# Reading a nanobody interface on a PilZ domain

The surface in question is a patch of β-strands bordered by loops. Its middle is greasy, lined with isoleucine and valine. One edge is a loop containing histidine and glycine, the other a turn carrying acidic residues. It belongs to a PilZ domain-containing protein from an unclassified Methylobacterium, and the sequence shown may be just one domain of that protein. Many PilZ domains bind the bacterial messenger cyclic di-GMP.

The binder is a nanobody, a single antibody domain that makes most of its contacts through three loops, CDR1, CDR2 and CDR3. Every structure and every outcome below is computed; none has been measured at the bench.

Target: MTERRNLPRKRVLKAAKIIFSHGGSVMDCTVRNVSNAGAKLTLPSSVGVPETFTLVIEADGTQHACKLIRRESEAVGVQFVSSLT

Starting nanobody: QVQLQESGGGLVQAGGSLRLSCAASGRTSSIISMGWFRQAPGKEREFVATVRWADGETVYADFVKGRFTLSRDNAKNMVYLQMNSLKPEDTAVYYCGALAYELVGGRVRLSRYWGQGTQVTVSS

Predicted starting complex, target first:
Amino acid sequence: MTERRNLPRKRVLKAAKIIFSHGGSVMDCTVRNVSNAGAKLTLPSSVGVPETFTLVIEADGTQHACKLIRRESEAVGVQFVSSLT
Amino acid sequence: QVQLQESGGGLVQAGGSLRLSCAASGRTSSIISMGWFRQAPGKEREFVATVRWADGETVYADFVKGRFTLSRDNAKNMVYLQMNSLKPEDTAVYYCGALAYELVGGRVRLSRYWGQGTQVTVSS
């Protein structure tokens, strides 16, 4: 268990979609630990999750551009990148 | 719903340049990505370039090889495709395409939207 980060994390359970390949590929995931800088995403397998992708939170449509920073067999750690809004 | 309108197509000699524009309207806050696809007669529509709306990162098809540049004006919900060093094999109808979401009962439903297309013809 990692207890120190640049930013605090909250334990959550939010359904989300991982979207890549210019929208041609979609994977379902659950957002577990989230902060304003990143999150842990769980899914049945991390195989095929790309280095960068869009995360869309199903409850409210919030989008995050994500960079993969850690891969485990059933989870990925991601960093959120800045939006150009 | 998202509506897309292309412009900028035309006839150009090989080696020439064209700039395509696409304006998005409607539920533009729901856009996930936006970009360009093309379809030559008798062929399937193929990916050219897209921009990821969340951070502006662009992805290009391999055949582009640095000849095309995708850019966007986020405030105007516009994307542009600058096409340089055009070849006769670039002749196609170019479609603006967008991926967007809708919230339905706590779920995300993804939809893809297309413009009507703009003809690009490159003469040898």

Residues are numbered sequentially along each chain as shown, not by an antibody scheme.

In the starting model, the binder's Ile32 (CDR1) and Leu110 (CDR3) sit on the target's greasy strands, around Ile19. Val108 of CDR3 lies against the target's Lys17, Val56 and Glu58. Tyr101 of CDR3 rests on the target's Gly61, and Arg112, near the end of CDR3, reaches the target's His22. CDR2 covers the strand residues near Ala65. Each trial below changes the best design so far, called the parent sequence.

## Three loops over the strands and the acidic turn

Trial 1 makes three mutations in the starting design: Ala54 to Val in CDR2, and Leu103 to Ile and Val108 to Ile in CDR3. Ala54 touches only the target's Ala65. Leu103 contacts the target's Asp60, while Val108 lies on Lys17, Val56 and Glu58 and makes a backbone hydrogen bond to Glu58.

The trio is predicted to strengthen binding, and it becomes the new parent sequence. Val54 now reaches the target's Gln63, His64, Ala65, Ser83 and Leu84, whereas residues 103 and 108 keep the contacts they had. The larger side chain at 54 is a plausible source of the gain, but the three mutations were not separated.

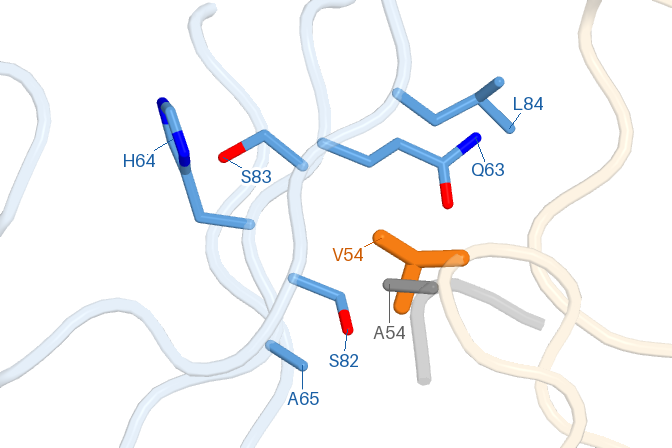
Ala54 to Val, with the old side chain in gray, the new one in orange and the target's Gln63, His64, Ala65, Ser82, Ser83 and Leu84 in blue. In every panel, a dashed line is a polar contact in that particular model; the description keeps to bonds found in a majority of the models.

Trial 2 tests Ile31 to His in CDR1. Ile31 meets the target through its backbone, which hydrogen-bonds to Gln63.

The model sees no clear change in binding, so the parent sequence stays. The backbone hydrogen bond to Gln63 survives, and binder Tyr101 gains one to the backbone of the target's Gly61. A side chain that does little at the interface can probably be swapped at little cost.

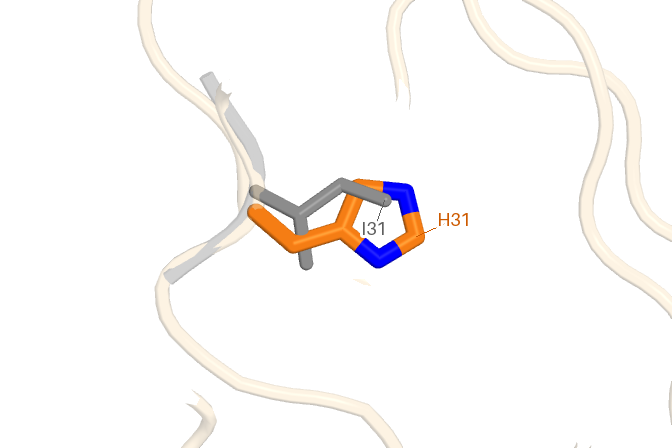
Ile31 to His in CDR1, where no target residue is close enough to be drawn.

Trial 3 combines Asp55 to Ser in CDR2 with Tyr101 to Asp and Arg112 to Tyr in CDR3. In the parent sequence, Asp55 touches the target's Ala65, Tyr101 lies against Gly61, and the Arg112 side chain hydrogen-bonds to the backbone of His22.

This variant is far less likely to bind, by the model, and is dropped. Its placement on the target is too uncertain for new contacts to be read. Replacing an aromatic ring with a small charged group at 101 may be part of the problem, but the trial cannot assign blame among the three.

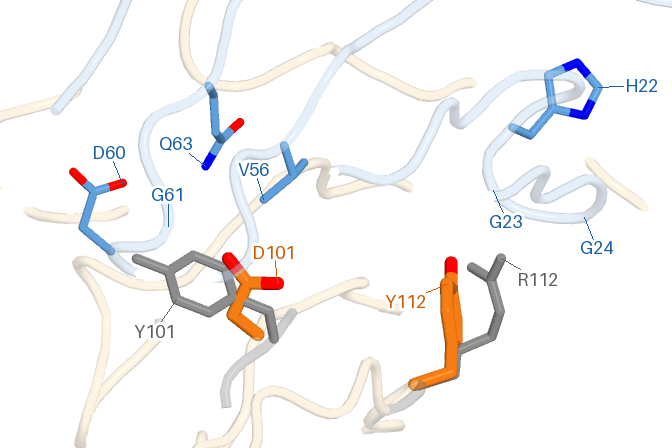
Arg112 to Tyr and Tyr101 to Asp, laid onto the earlier design's pose, near the target's His22, Gly23, Gly24, Val56, Asp60, Gly61 and Gln63.

Trial 4 changes Gly106 to Ser in CDR3. Gly106 only grazes the target's Glu58 and Ala59.

Predicted binding holds about level, and the parent sequence is kept. Ser106 makes the same light contact with the same two residues, which fits a small side chain being added where little depends on it.

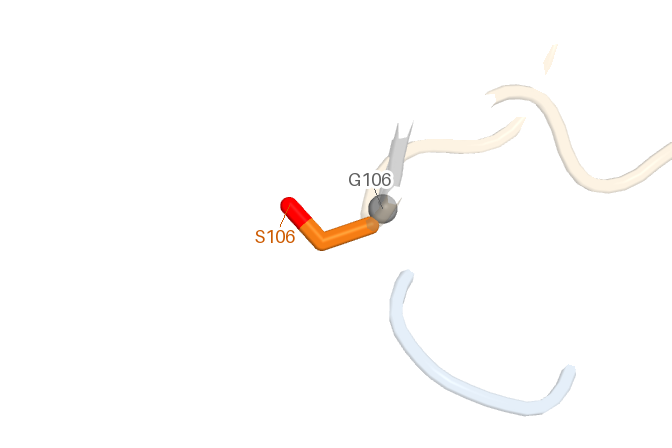
Gly106 to Ser in CDR3, where no target residue is close enough to be drawn.

## The greasy centre and its neighbours

Trial 5 brings together Val54 to Ala in CDR2 and Arg107 to His and Leu110 to Phe in CDR3. Val54 covers the target's Gln63, His64, Ala65, Ser83 and Leu84. Arg107 forms a salt bridge with the target's Glu58, and Leu110 sits on Lys17, Ile19 and Val26.

The combination is predicted to bind far worse, and the parent sequence stands. The model gives no dependable pose, so the new contacts are unknown. Less bulk at 54, a weaker positive charge at 107 and a larger ring at 110 could each contribute; nothing here tells them apart.

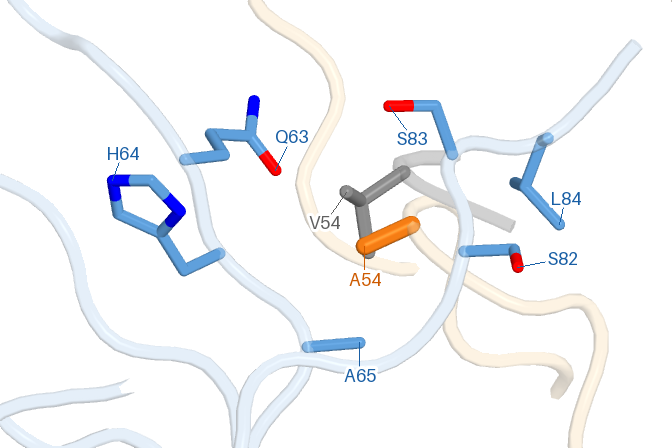
Val54 to Ala in CDR2, beside the target's Gln63, His64, Ala65, Ser82, Ser83 and Leu84.

Trial 6 replaces Ile32 with Gln in CDR1. Ile32 rests on the target's Ile19 and Val56, in the greasy part of the site.

A large predicted loss follows, and the mutation is not carried forward. The variant has no pose firm enough to interpret. The likely reason is polarity: glutamine is a poor match for two hydrophobic neighbours.

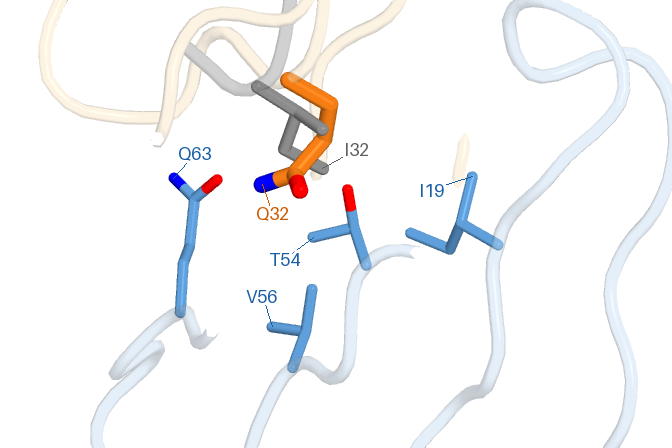
Ile32 to Gln in CDR1, near the target's Ile19, Thr54, Val56 and Gln63.

Trial 7 changes Ile32 to Met in CDR1, together with Gly106 to Ala and Arg107 to Gln in CDR3. Ile32 again covers the target's Ile19 and Val56, Gly106 brushes Glu58 and Ala59, and Arg107 holds its salt bridge with Glu58.

The model predicts much weaker binding, so the parent sequence remains. Once more the binding pose is unreliable. Gln107 has no charge with which to pair with Glu58, which may matter, but the change from Ile to Met cannot be excluded as a cause.

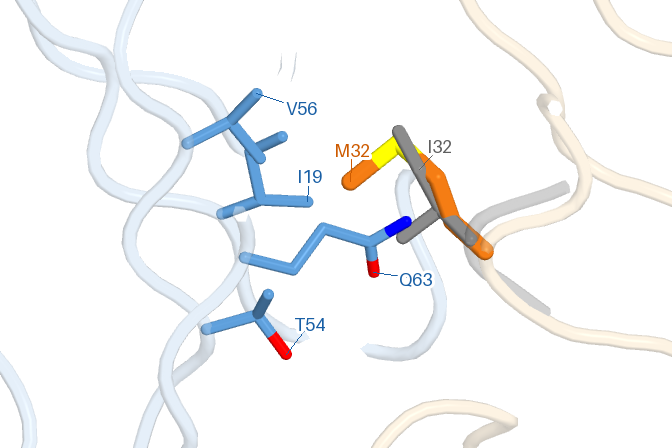
Ile32 to Met in CDR1, near the target's Ile19, Thr54, Val56 and Gln63.

Trial 8 makes one mutation, Tyr101 to Val in CDR3. Tyr101 lies against the target's Gly61.

On its own, this is predicted to impair binding severely, and it is discarded. No trustworthy new contacts emerge. Valine is smaller than tyrosine and has no aromatic ring, so the position may depend on that broad, flat side chain.

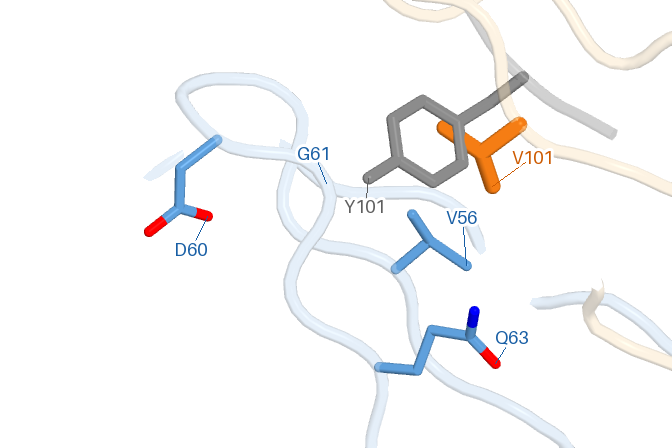
Tyr101 to Val in CDR3, near the target's Val56, Asp60, Gly61 and Gln63.

Trial 9 tests Gly106 to Ala alone. As before, Gly106 makes only slight contact with the target's Glu58 and Ala59.

The prediction is essentially unchanged, and so is the parent sequence. Ala106 keeps the light contact, although binder Val54 loses its touch on the target's His64. One extra methyl group seems to matter little here, which makes this mutation an unlikely sole cause of the loss in trial 7.

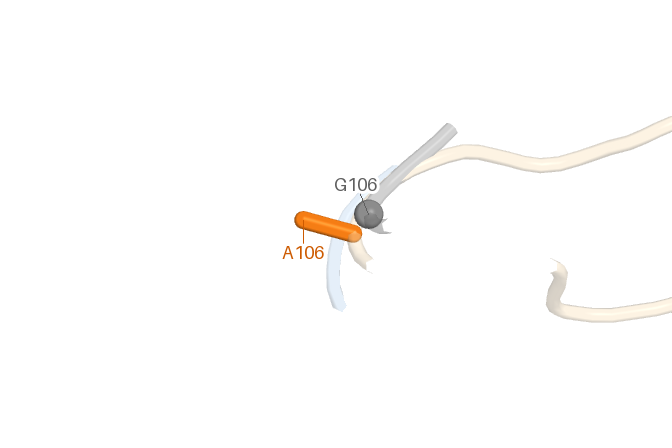
Gly106 to Ala in CDR3, where no target residue is close enough to be drawn.

## The glycine edge and the inner strands

Trial 10 changes Arg112 to Trp in CDR3. The Arg112 side chain hydrogen-bonds to the backbone of the target's His22.

Here the model predicts stronger binding, and Trp112 enters the parent sequence. The hydrogen bond goes; in its place Trp112 rests on the target's Gly23, and binder Leu99 now touches Gly23 too. A large aromatic surface probably suits this glycine edge better than the single polar contact did.

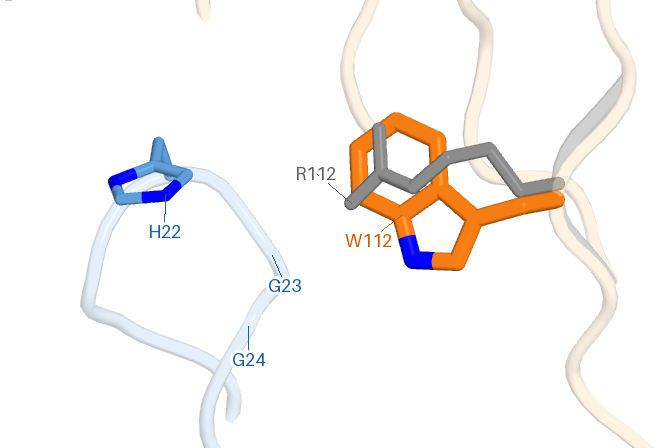
Arg112 to Trp in CDR3, near the target's His22, Gly23 and Gly24.

Trial 11 returns to Ile31 to His, now alongside Trp112. Ile31 still uses its backbone to hydrogen-bond to the target's Gln63.

Binding is again predicted to stay about the same, and the parent sequence is retained. The backbone bond persists, while binder Val54 loses contact with the target's Ser82 and Asp55 with Ala65. As in trial 2, the side chain at 31 seems to have little influence.

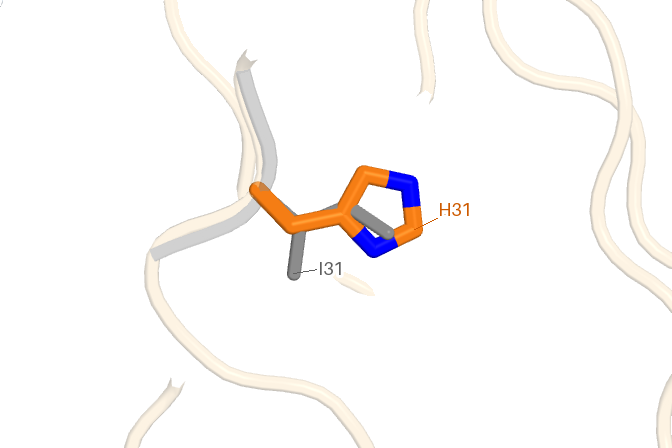
Ile31 to His in CDR1 of the Trp112 design, where no target residue is close enough to be drawn.

Trial 12 swaps Arg109 for Lys in CDR3. Arg109 has no steady contact with the target.

The model finds no meaningful difference, and the parent sequence carries on. Lys109 makes no steady contact either. The positive charge is kept and nothing at the interface relied on the residue, so a flat result is unsurprising.

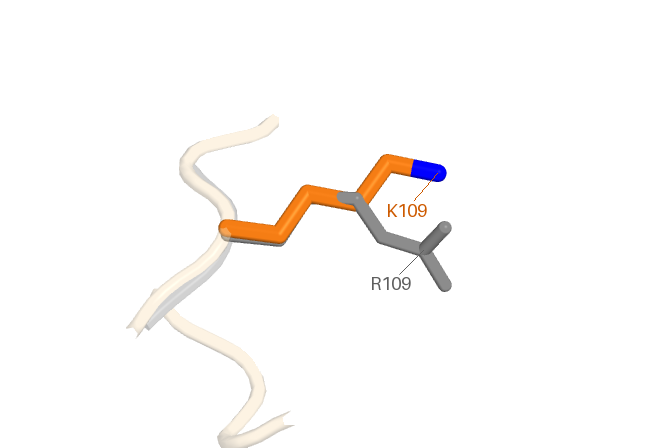
Arg109 to Lys in CDR3, where no target residue is close enough to be drawn.

Trial 13 changes Leu110 to Thr in CDR3. Leu110 lies on the target's Lys17, Ile19 and Val26.

This mutation is predicted to weaken binding, and it is set aside. Thr110 loses Lys17 and keeps only light contact with Ile19 and Val26. A smaller, more polar side chain probably fills this greasy spot less well.

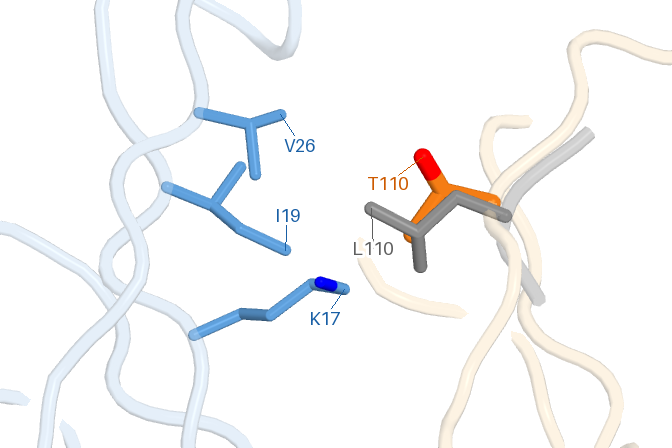
Leu110 to Thr in CDR3, near the target's Lys17, Ile19 and Val26.

Trial 14 makes Ser33 into Thr in CDR1. Ser33 just reaches the target's His22.

Binding is predicted to improve, and Thr33 joins the parent sequence. The new side chain grazes Gly23 as well as His22. Its extra methyl group may help a little, but such slight contacts do not fully explain the gain.

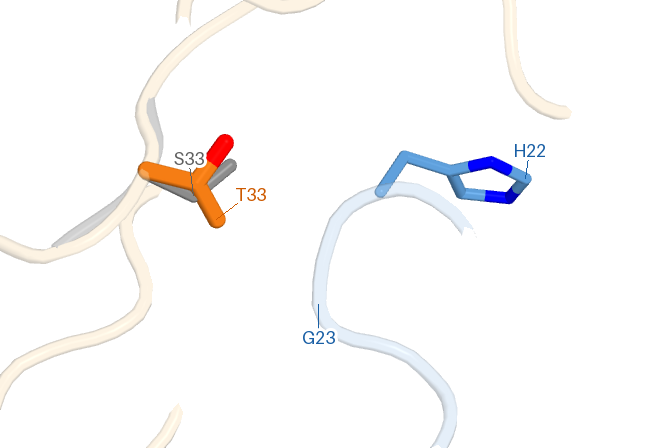
Ser33 to Thr in CDR1, near the target's His22 and Gly23.

## CDR3 and the outer strand

Trial 15 joins Ile31 to Leu in CDR1 with Gly106 to Pro and Leu110 to Tyr in CDR3. Ile31 offers the target's Gln63 a backbone hydrogen bond, Gly106 skims Glu58 and Ala59, and Leu110 covers Lys17, Ile19 and Val26.

The trio is predicted to bind far worse and goes no further. Residues 31 and 106 keep their contacts, but Tyr110 loses Val26. The bulkier, more polar side chain at 110 may fit poorly; proline's stiffness at 106 is another possible cause, and the trial does not separate them.

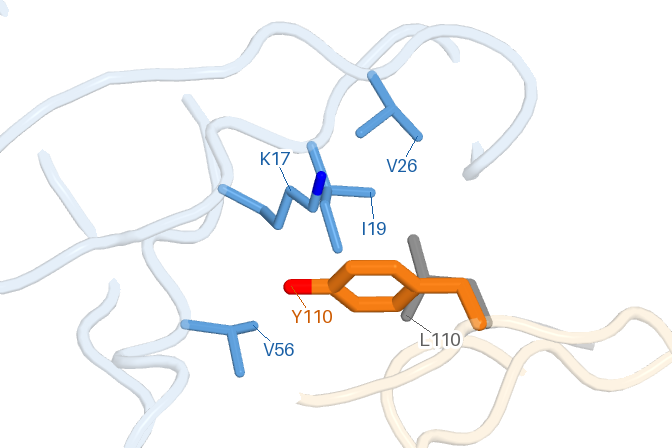
Leu110 to Tyr in CDR3, near the target's Lys17, Ile19, Val26 and Val56.

Trial 16 puts Ile in place of Tyr101 in CDR3. Tyr101 still rests on the target's Gly61.

The predicted loss is large, and the parent sequence is unchanged. Yet Ile101 touches more of the target than Tyr101 did: Val56, Gly61 and Gln63. Elsewhere, binder Arg107 no longer lies against Glu58, and Ile108 loses its backbone hydrogen bond to that residue. As with valine, the missing aromatic ring is the simplest explanation.

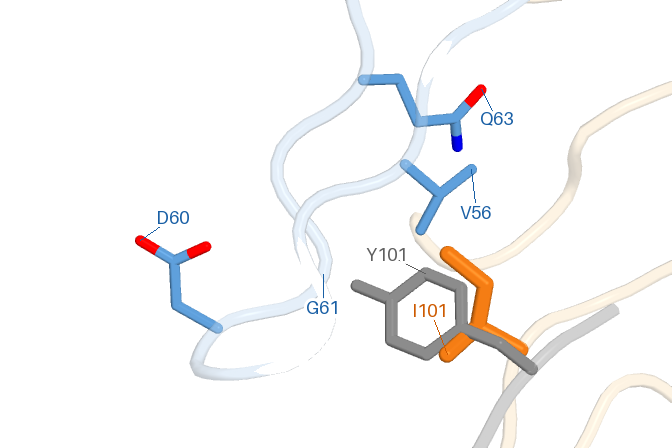
Tyr101 to Ile in CDR3, near the target's Val56, Asp60, Gly61 and Gln63.

Trial 17 combines Trp53 to Ile and Asp55 to Trp in CDR2 with Ile103 to His in CDR3. Trp53 lightly meets the target's Leu84, Asp55 grazes Ala65 and Ser82, and Ile103 contacts Asp60.

Overall, predicted binding is about the same, so these mutations are not adopted. Trp55 spreads over the target's Thr52, Phe53, Ala65, Cys66, Lys67 and Val81, and its side chain hydrogen-bonds to the backbone of Phe53. His103 keeps Asp60 and adds a side-chain hydrogen bond to the backbone of Glu58. The contacts alone do not explain why so much new surface brings no predicted benefit.

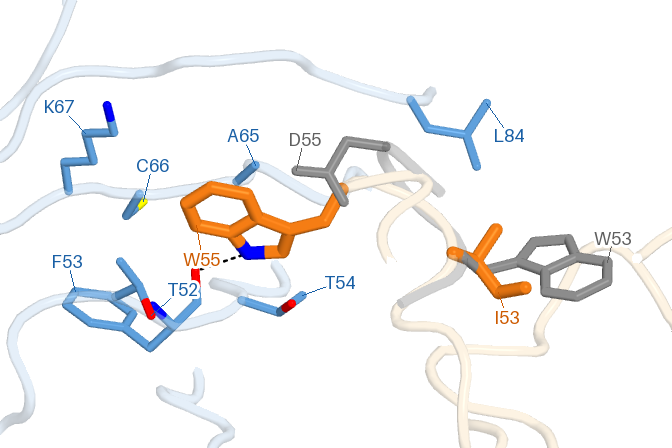
Asp55 to Trp and Trp53 to Ile in CDR2, near the target's Thr52, Phe53, Thr54, Ala65, Cys66, Lys67 and Leu84.

## The best design

The best design is the parent sequence from trial 14. It differs from the start by Ser33 to Thr, Ala54 to Val, Leu103 to Ile, Val108 to Ile and Arg112 to Trp, and it is predicted to bind far better than the starting nanobody.

Final nanobody: QVQLQESGGGLVQAGGSLRLSCAASGRTSSIITMGWFRQAPGKEREFVATVRWVDGETVYADFVKGRFTLSRDNAKNMVYLQMNSLKPEDTAVYYCGALAYEIVGGRIRLSWYWGQGTQVTVSS

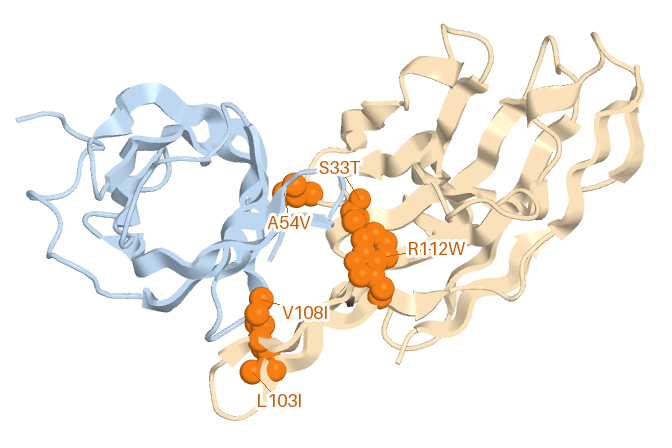
The whole final complex, with the target in pale blue, the binder in pale orange and the side chains that differ from the start as orange spheres.

## What this target wants from a binder

The predictions favor a hydrophobic core facing the target's Ile19, Val26 and Val56. Binder position 110 favors leucine over threonine; phenylalanine and tyrosine appeared there only in losing combinations. Position 32 favors isoleucine over glutamine, with methionine unresolved.

Position 101, against the target's Gly61, appears to need tyrosine. Valine and isoleucine each brought a large predicted loss alone, and aspartate was part of a losing trio. At the glycine edge, position 112 favors tryptophan over arginine, and position 33 favors threonine over serine. Tyrosine at 112 was tried only alongside a change at 101, so it remains an open question.

Other preferences are less certain. Valine at 54 arrived in a winning trio and left in a losing one, which hints at its value without proving it. Arginine at 107 pairs with the target's acidic Glu58, and both trials that replaced it lost badly, though always with other changes.

Some positions look forgiving: histidine at 31, serine or alanine at 106, and lysine at 109 all left the prediction about level. What the predictions advise against is putting polar groups into the greasy centre, giving up the aromatic ring at 101, or assuming that more contact means better binding. Trials 16 and 17 both added contacts, and neither was predicted to improve binding.